Student: The target is muconolactone Delta-isomerase from Pseudomonadota, with this sequence: MLFLIHFEVTVPADTPTELKEQLRQGEHARAFEFIEAGKLRRIWRPVGTADTCCIWEADSLEELHAAVRSLPLYPYMKLSVTPLVEHPVAVAWKKEHGPMPAF

The starting design is a 79-residue minibinder: FEEELARELRRVVERVAGRAGSETIANIARMAYKSFRRDLRQIAEEFRRSRHGTRRRERREMRKLLRAYKRVLRAFLNA

Folding the sequences together gives this model.
Amino acid sequence: MLFLIHFEVTVPADTPTELKEQLRQGEHARAFEFIEAGKLRRIWRPVGTADTCCIWEADSLEELHAAVRSLPLYPYMKLSVTPLVEHPVAVAWKKEHGPMPAF
Amino acid sequence: FEEELARELRRVVERVAGRAGSETIANIARMAYKSFRRDLRQIAEEFRRSRHGTRRRERREMRKLLRAYKRVLRAFLNA
Repeated sequence: MLFLIHFEVTVPADTPTELKEQLRQGEHARAFEFIEAGKLRRIWRPVGTADTCCIWEADSLEELHAAVRSLPLYPYMKLSVTPLVEHPVAVAWKKEHGPMPAF
Repeated sequence: FEEELARELRRVVERVAGRAGSETIANIARMAYKSFRRDLRQIAEEFRRSRHGTRRRERREMRKLLRAYKRVLRAFLNA
């Protein structure tokens, strides 16, 4: 299953600088593990923000929840999750023309 | 005094590392202890250089730092 996820992250302003850097580095390291596992499929910055928008693959809501709460920044996140299915246009295109164009 | 604060933080660090579901979080907790000790030394050095710094003000800044570190680590226990 694919999920569109938007992350808003707010770390408390009085968090020590060294600790903020450690959180950032740990977040990147954990995200790389999910990329390598084929779970974090795409990741972007919404234009004009410090937010994250991504496509996440998981086999259940329980798997998705466990994956997200394992991120070091999870305590400071506000998420919105949109489950996705194949659009009828994409189904029709594949029938007529083959695979969808690549990113 | 500084060793007392470090001992307080170490107890939380060990609790987080023992309950961590990922090595990433455990490593953050261990590195946080090391960076806390560096930050304490920096506060002490700044107050030694200041003509208007007091021991009372120095200790207050060190306790404020401890509270910030403990807040972050405790968030891992509640996640």

How does it sit?

Tutor: All structures and binding effects here are predicted; none are measured. The binder's second helix lays Thr24 and Ile28 against a patch formed by target Leu23, Gly26 and Pro72, while Ser35 hydrogen-bonds to target Gln22 and Arg38 pairs with target Glu18. Its third helix covers target Pro16, Leu19 and Leu23 using Tyr69, Val72 and Phe76, and Arg71 forms a salt bridge with target Asp14. Each trial is compared with the parent sequence, the best design up to that point.

Student: Binder Met31 rests on target Gln22 and makes a backbone hydrogen bond with it. Assume p.Met31Leu is introduced. Is binding predicted to drop?

Tutor: No, it's predicted to stay level, so the parent sequence stays. Leucine keeps both interactions, as a similarly sized hydrophobic residue might.

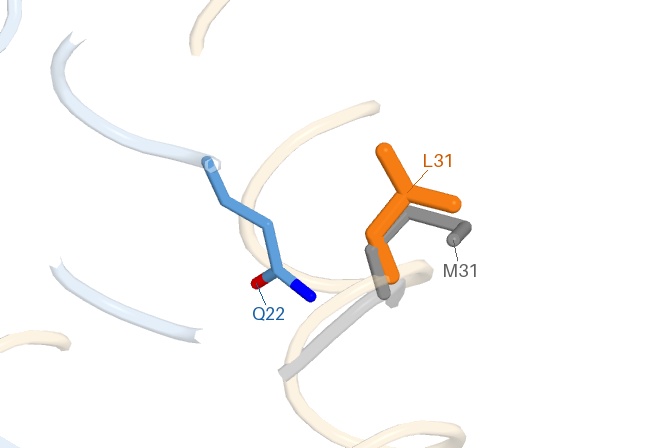
Binder p.Met31Leu beside target Gln22, with the old side chain gray, the new one orange and the target blue. These views use one predicted model apiece and draw its polar contacts as dashes; the description keeps to bonds found in a majority of the models.

Student: Binder Ala75 touches target Pro75. Is p.Ala75Arg likely to strengthen binding?

Tutor: No, it probably weakens it greatly, and is set aside. Arginine hydrogen-bonds to the backbone of target Pro75 and lies against that residue and Tyr76. These contacts look favorable and don't explain the loss.

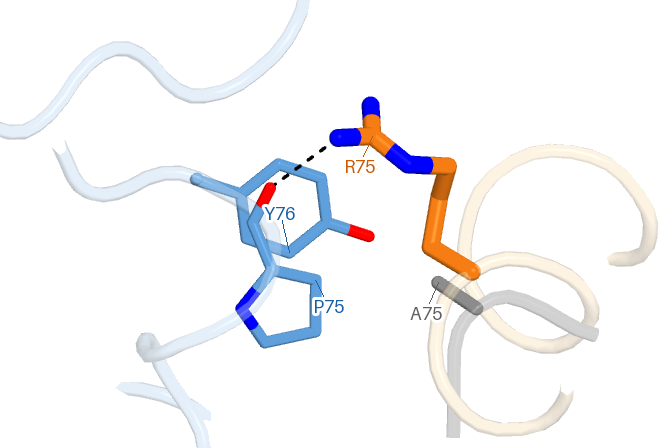
Binder p.Ala75Arg with target Pro75 and Tyr76.

Student: Now p.Gly21Glu, p.Val72Ala and p.Ala75Arg come together. Binder Gly21 has no lasting contact, Val72 covers target Leu19 and Leu23, and Ala75 touches target Pro75. How would you classify the variant?

Tutor: Affinity-enhancing in the prediction, and it becomes the parent sequence. Glu21 forms a salt bridge with target Arg69, Ala72 makes a backbone hydrogen bond with target Tyr76, and Arg75 again engages target Pro75 and Tyr76. Binder Ser22 and Ile25 gain contacts with target Ser70 and Leu71, respectively, though some contacts with target Gln22 and Pro16 go. A smaller residue at 72 may let the helix settle in a way that suits arginine, but neither companion substitution is isolated.

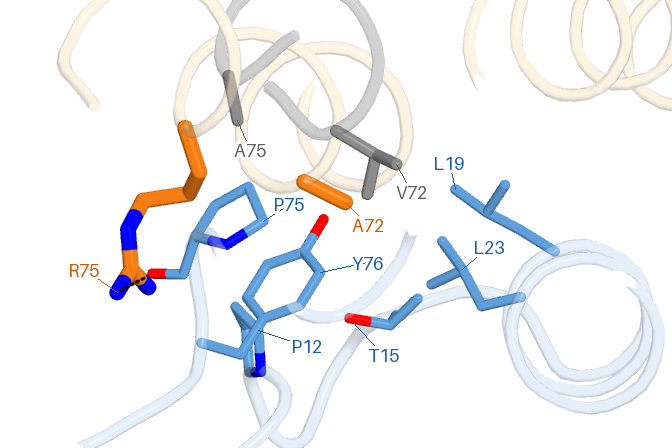
Binder p.Val72Ala and p.Ala75Arg among target Leu19, Leu23, Pro75 and Tyr76.

Student: Binder Ser22 hydrogen-bonds to target Ser70, Met31 meets target Gln22, and Ala79 touches target Tyr74 and Pro75. What happens to affinity with p.Ser22Lys, p.Met31His and p.Ala79Ile?

Tutor: Predicted affinity falls sharply, and no reliable bound arrangement emerges. Losing serine's hydroxyl or crowding the binder's tip could matter, but the effects can't be separated.

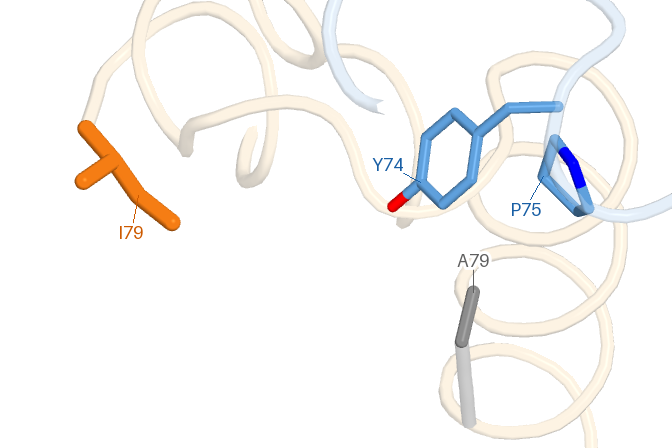
Binder p.Ala79Ile near target Tyr74 and Pro75, with the variant overlaid on the parent's pose.

Student: Binder Ile28 lies on target Gln22, Leu23 and Pro72, Ala72 bonds to target Tyr76, and Ala79 touches target Tyr74 and Pro75. With p.Ile28His, p.Ala72Leu and p.Ala79Asp, is binding predicted to drop?

Tutor: Yes, steeply, and the binder's placement becomes uncertain. Polar groups on largely hydrophobic surfaces and extra bulk at 72 are all plausible causes.

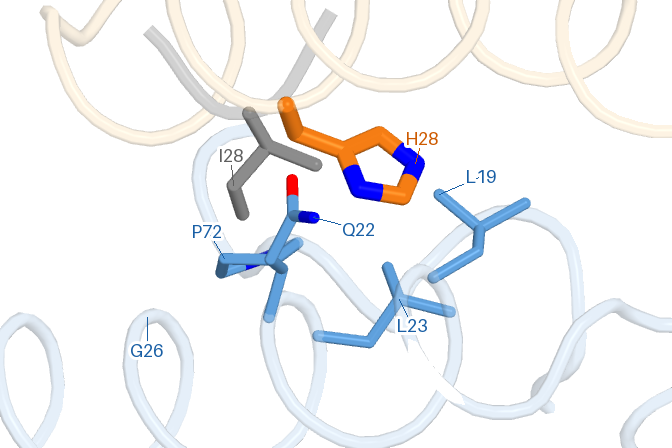
Binder p.Ile28His near target Gln22, Leu23 and Pro72.

Student: In this parent sequence, binder Met31 simply leans on target Gln22. Is p.Met31Leu likely to strengthen binding here?

Tutor: No, it's probably neutral, and isn't kept. Leucine only grazes Gln22, suggesting that this packing contributes little.

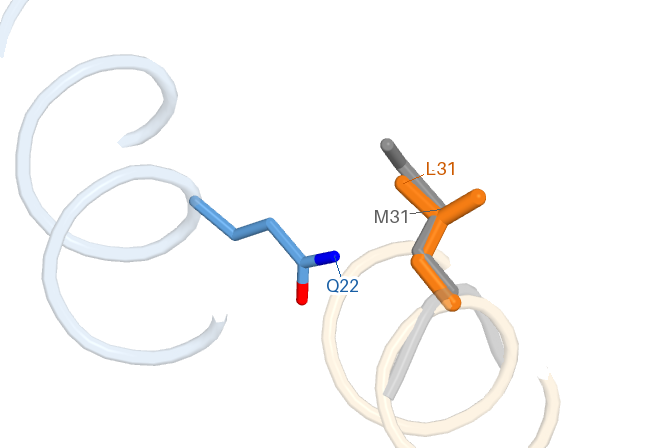
Binder p.Met31Leu next to target Gln22.

Student: Binder Arg71 lies against target Pro12 and pairs with target Asp14. How would you classify p.Arg71Gln?

Tutor: Strongly affinity-reducing, by prediction. Glutamine hardly reaches Asp14, and binder Tyr69 and Phe76 lose contact with target Leu19 and Tyr76, respectively. Arginine's length and positive charge probably anchor this helix to the acidic loop.

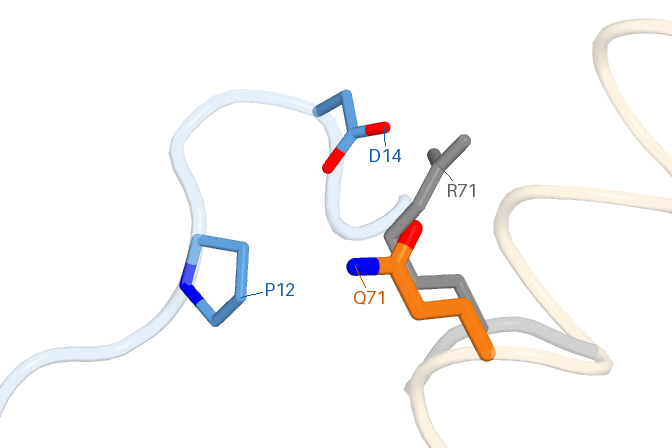
Binder p.Arg71Gln with target Pro12 and Asp14.

Student: Binder Ala68 sits against target Asp14 and Pro16. What happens to affinity with p.Ala68Gly?

Tutor: Predicted affinity rises, giving a new parent sequence. Glycine only brushes target residues 14 to 16, but binder Leu65 regains target Pro16 and Leu73 reaches target Leu19, while Phe76 leaves target Tyr76. Glycine usually costs helix stability, yet removing the methyl group may allow a closer approach here.

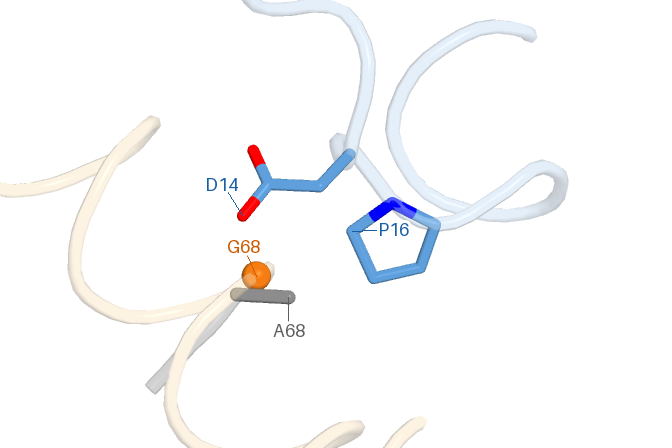
Binder p.Ala68Gly beside target Asp14 and Pro16.

Student: Binder Met31 still touches target Gln22. Assume p.Met31Leu is added alongside Gly68. Is binding predicted to drop?

Tutor: No, it's predicted to stay about level, and methionine remains. Leucine scarcely meets Gln22, and binder Leu73 slips off target Leu19, at no evident cost.

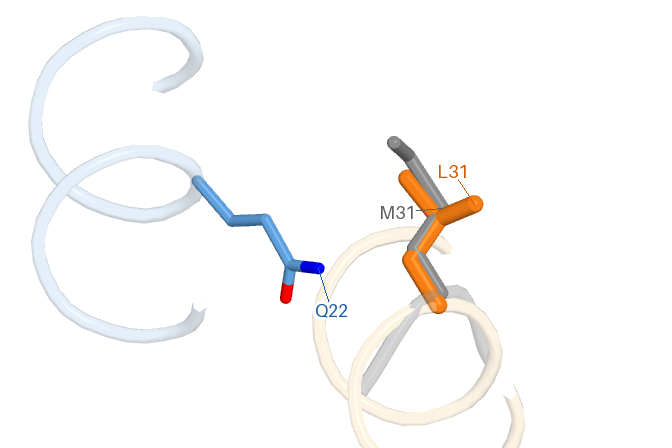
Binder p.Met31Leu and target Gln22.

Student: Binder Gly68 skims target residues 14 to 16, Arg71 holds target Pro12 and Asp14, and Arg75 holds target Pro75 and Tyr76. Are p.Gly68Ile, p.Arg71Val and p.Arg75Val together likely to strengthen binding?

Tutor: No, they probably weaken it severely, leaving no dependable model of the complex. Valine can't reproduce either arginine's polar bonds, and isoleucine may crowd the target's loop, though no single cause is established.

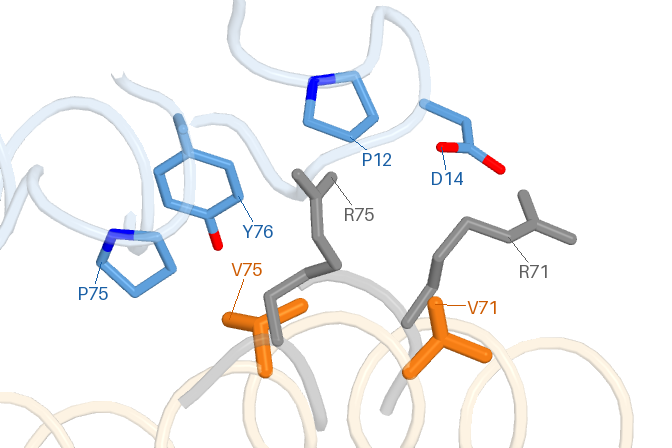
Binder p.Arg71Val and p.Arg75Val with target Pro12, Asp14, Pro75 and Tyr76.

Student: Binder Ala32 has a backbone hydrogen bond with target Gln22, Leu73 touches target Leu19, and Ala79 touches target Tyr74. How would you classify p.Ala32His with p.Leu73Thr and p.Ala79Asp?

Tutor: Predicted to be strongly affinity-reducing, with the docking unresolved. Histidine may be too large, threonine offers less hydrophobic surface, and aspartate puts charge by an aromatic ring. Any could contribute.

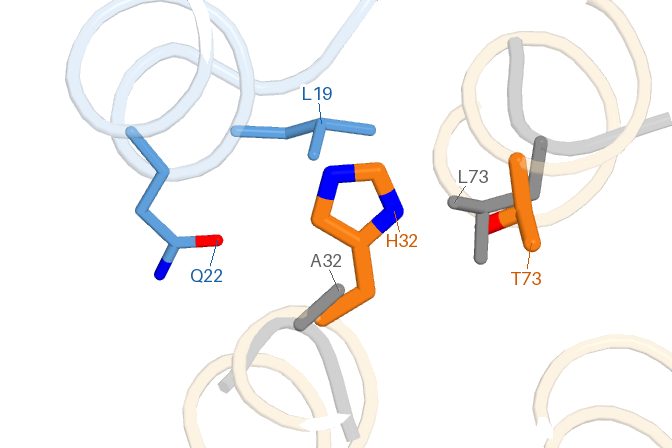
Binder p.Ala32His and p.Leu73Thr near target Gln22 and Leu19, superimposed on the parent's pose.

Student: Binder Asp39 makes no consistent contact with the target. What happens to affinity with p.Asp39Glu?

Tutor: Predicted affinity rises, and this becomes the parent sequence. The longer side chain lies against target Glu18, while binder Ser35 loses that contact. Both glutamates are negative, so the contacts explain the gain poorly; glutamate's greater preference for helices may help.

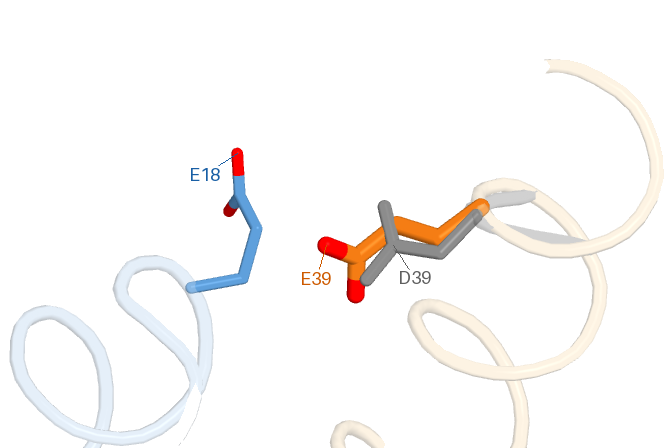
Binder p.Asp39Glu beside target Glu18.

Student: Binder Met31 touches target Gln22, Arg57 has no steady target partner, and Ala72 touches target Thr15 and bonds to Tyr76. Assume p.Met31Gln, p.Arg57Gly and p.Ala72Val are introduced. Is binding predicted to drop?

Tutor: Yes, by a lot. Gln31 makes only glancing contact and Gly57 none. Val72 adds target Leu19, but binder Ile25 loses target Leu71 and Tyr74, Ile28 loses target Gln22, and Glu39's charge comes near target Glu18. Valine may shift the fit, or glycine may loosen the helix; the trial can't distinguish these.

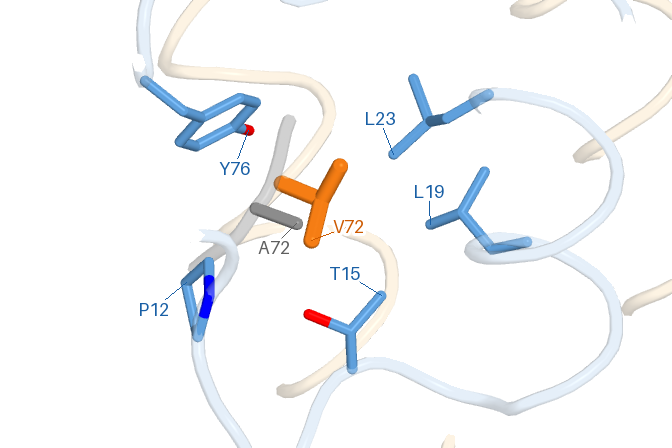
Binder p.Ala72Val among target Thr15, Leu19 and Tyr76.

Student: With Glu39 in place, binder Met31 continues to rest on target Gln22. Is p.Met31Leu likely to strengthen binding?

Tutor: No, probably neutral again, so the parent sequence stands. Leucine's contact with Gln22 is faint, and either side chain seems adequate.

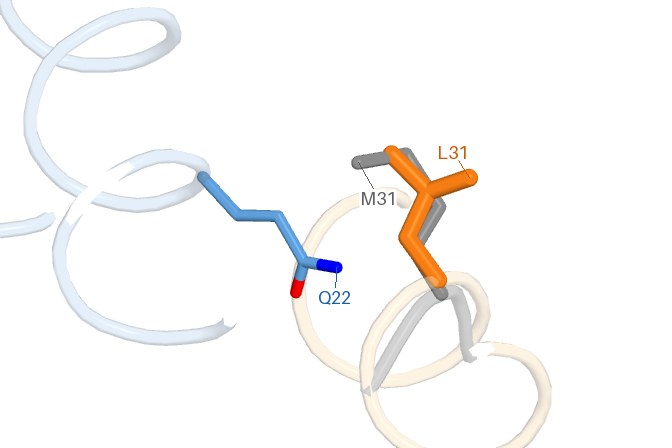
Binder p.Met31Leu alongside target Gln22.

Student: Binder Leu73 nestles against target Leu19. How would you classify p.Leu73Tyr?

Tutor: Strongly affinity-reducing in the prediction, with no convincing placement on the target. The rigid ring and its hydroxyl probably fit poorly in a space that suits leucine, either at the interface or within the binder.

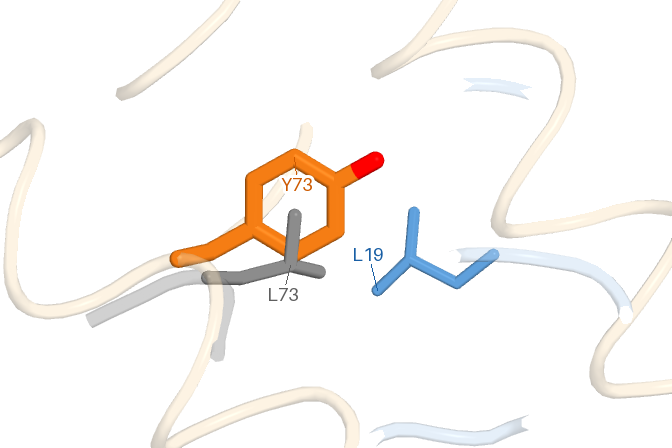
Binder p.Leu73Tyr near target Leu19.

Student: Binder Arg38 forms a salt bridge with target Glu18. What happens to affinity with p.Arg38Ala?

Tutor: Predicted affinity holds steady, and the parent sequence is retained. Alanine has no lasting contact, so this bridge appears dispensable, unlike the one at Arg71. Water may compete for both charges, leaving little net benefit.

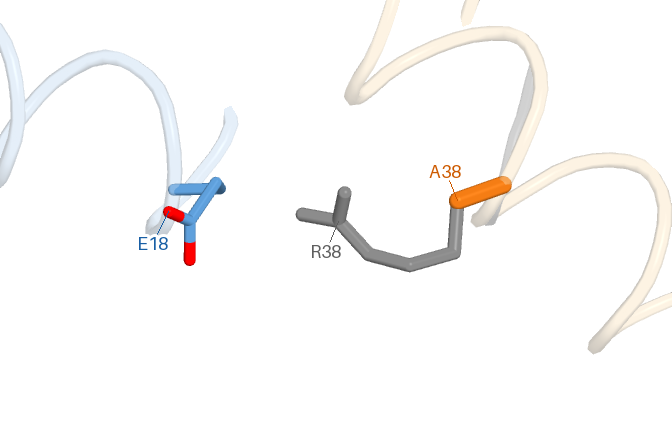
Binder p.Arg38Ala with target Glu18.

Student: Binder Tyr69 covers target Pro16 and Leu19. With p.Tyr69Lys, is binding predicted to drop?

Tutor: Yes, heavily, and the bound position is no longer well defined. A flexible, charged lysine probably can't replace a broad ring over these hydrophobic residues.

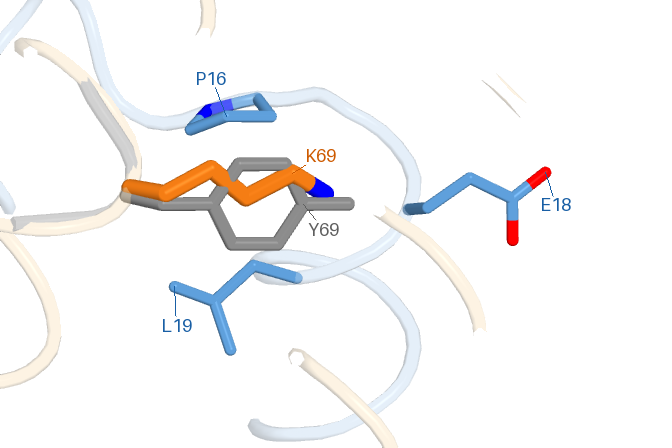
Binder p.Tyr69Lys near target Pro16, Glu18 and Leu19, overlaid on the parent's pose.

Student: Binder Ile28 meets target Gln22, Leu23 and Pro72, Ala32 bonds to target Gln22, and Leu73 touches target Leu19. Are p.Ile28Gln, p.Ala32Asn and p.Leu73Trp likely to strengthen binding?

Tutor: No, they probably weaken it greatly, and no trustworthy arrangement is found. Tryptophan may misfit as tyrosine seems to, although the polar replacements could also be responsible.

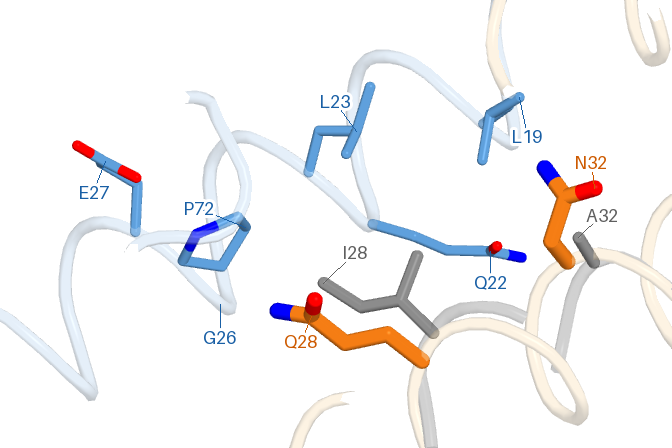
Binder p.Ile28Gln and p.Ala32Asn near target Gln22, Leu23 and Pro72, superimposed on the parent's pose.

Student: Binder Tyr69 covers target Pro16 and Leu19, Ala72 meets target Thr15 and Tyr76, and Leu73 touches target Leu19. How would you classify p.Tyr69Phe with p.Ala72Met and p.Leu73Tyr?

Tutor: Predicted to be strongly affinity-reducing, again without a reliable complex. Since p.Leu73Tyr alone is so damaging, this says little about the other substitutions.

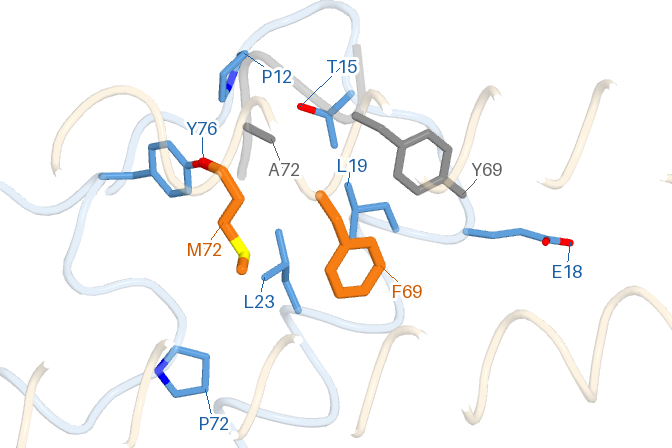
Binder p.Ala72Met and p.Tyr69Phe among target Thr15, Leu19, Leu23 and Tyr76.

Student: Which design comes out best overall?

Tutor: The one carrying p.Gly21Glu, p.Asp39Glu, p.Ala68Gly, p.Val72Ala and p.Ala75Arg. It is predicted to bind far better than the start, with a confidently modelled interface. Its sequence is: FEEELARELRRVVERVAGRAESETIANIARMAYKSFRRELRQIAEEFRRSRHGTRRRERREMRKLLRGYKRALRRFLNA

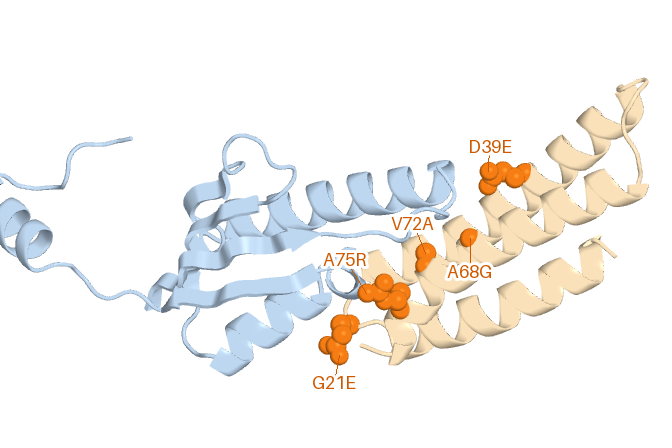
The final complex, with the target pale blue, the binder pale orange and side chains that differ from the start as orange spheres.

Student: What does this target want from a binder?

Tutor: The predictions favor a close hydrophobic fit with polar anchors around it. Single substitutions give the clearest support for a long, positive Arg71 facing target Asp14, an aromatic Tyr69 over target Pro16 and Leu19, and an aliphatic Leu73 beside target Leu19. They also favor glycine over alanine at binder position 68 and glutamate over aspartate at 39.

Glu21 opposite target Arg69, a small Ala72, and Arg75 reaching the backbone of target Pro75 are favored as a set; that arginine alone is unfavorable. Binder Ile25, Ile28 and Phe76 supply hydrophobic cover around target Pro72, though none is tested by itself. Position 31 accepts leucine, and position 38 can do without its salt bridge.

The predictions argue against removing the charge at binder position 71, putting lysine at 69 or placing a large ring at 73. More tentatively, since the evidence comes from combined substitutions, they disfavor bulk at 32, 68 and 72 and polar side chains at 28 and 79.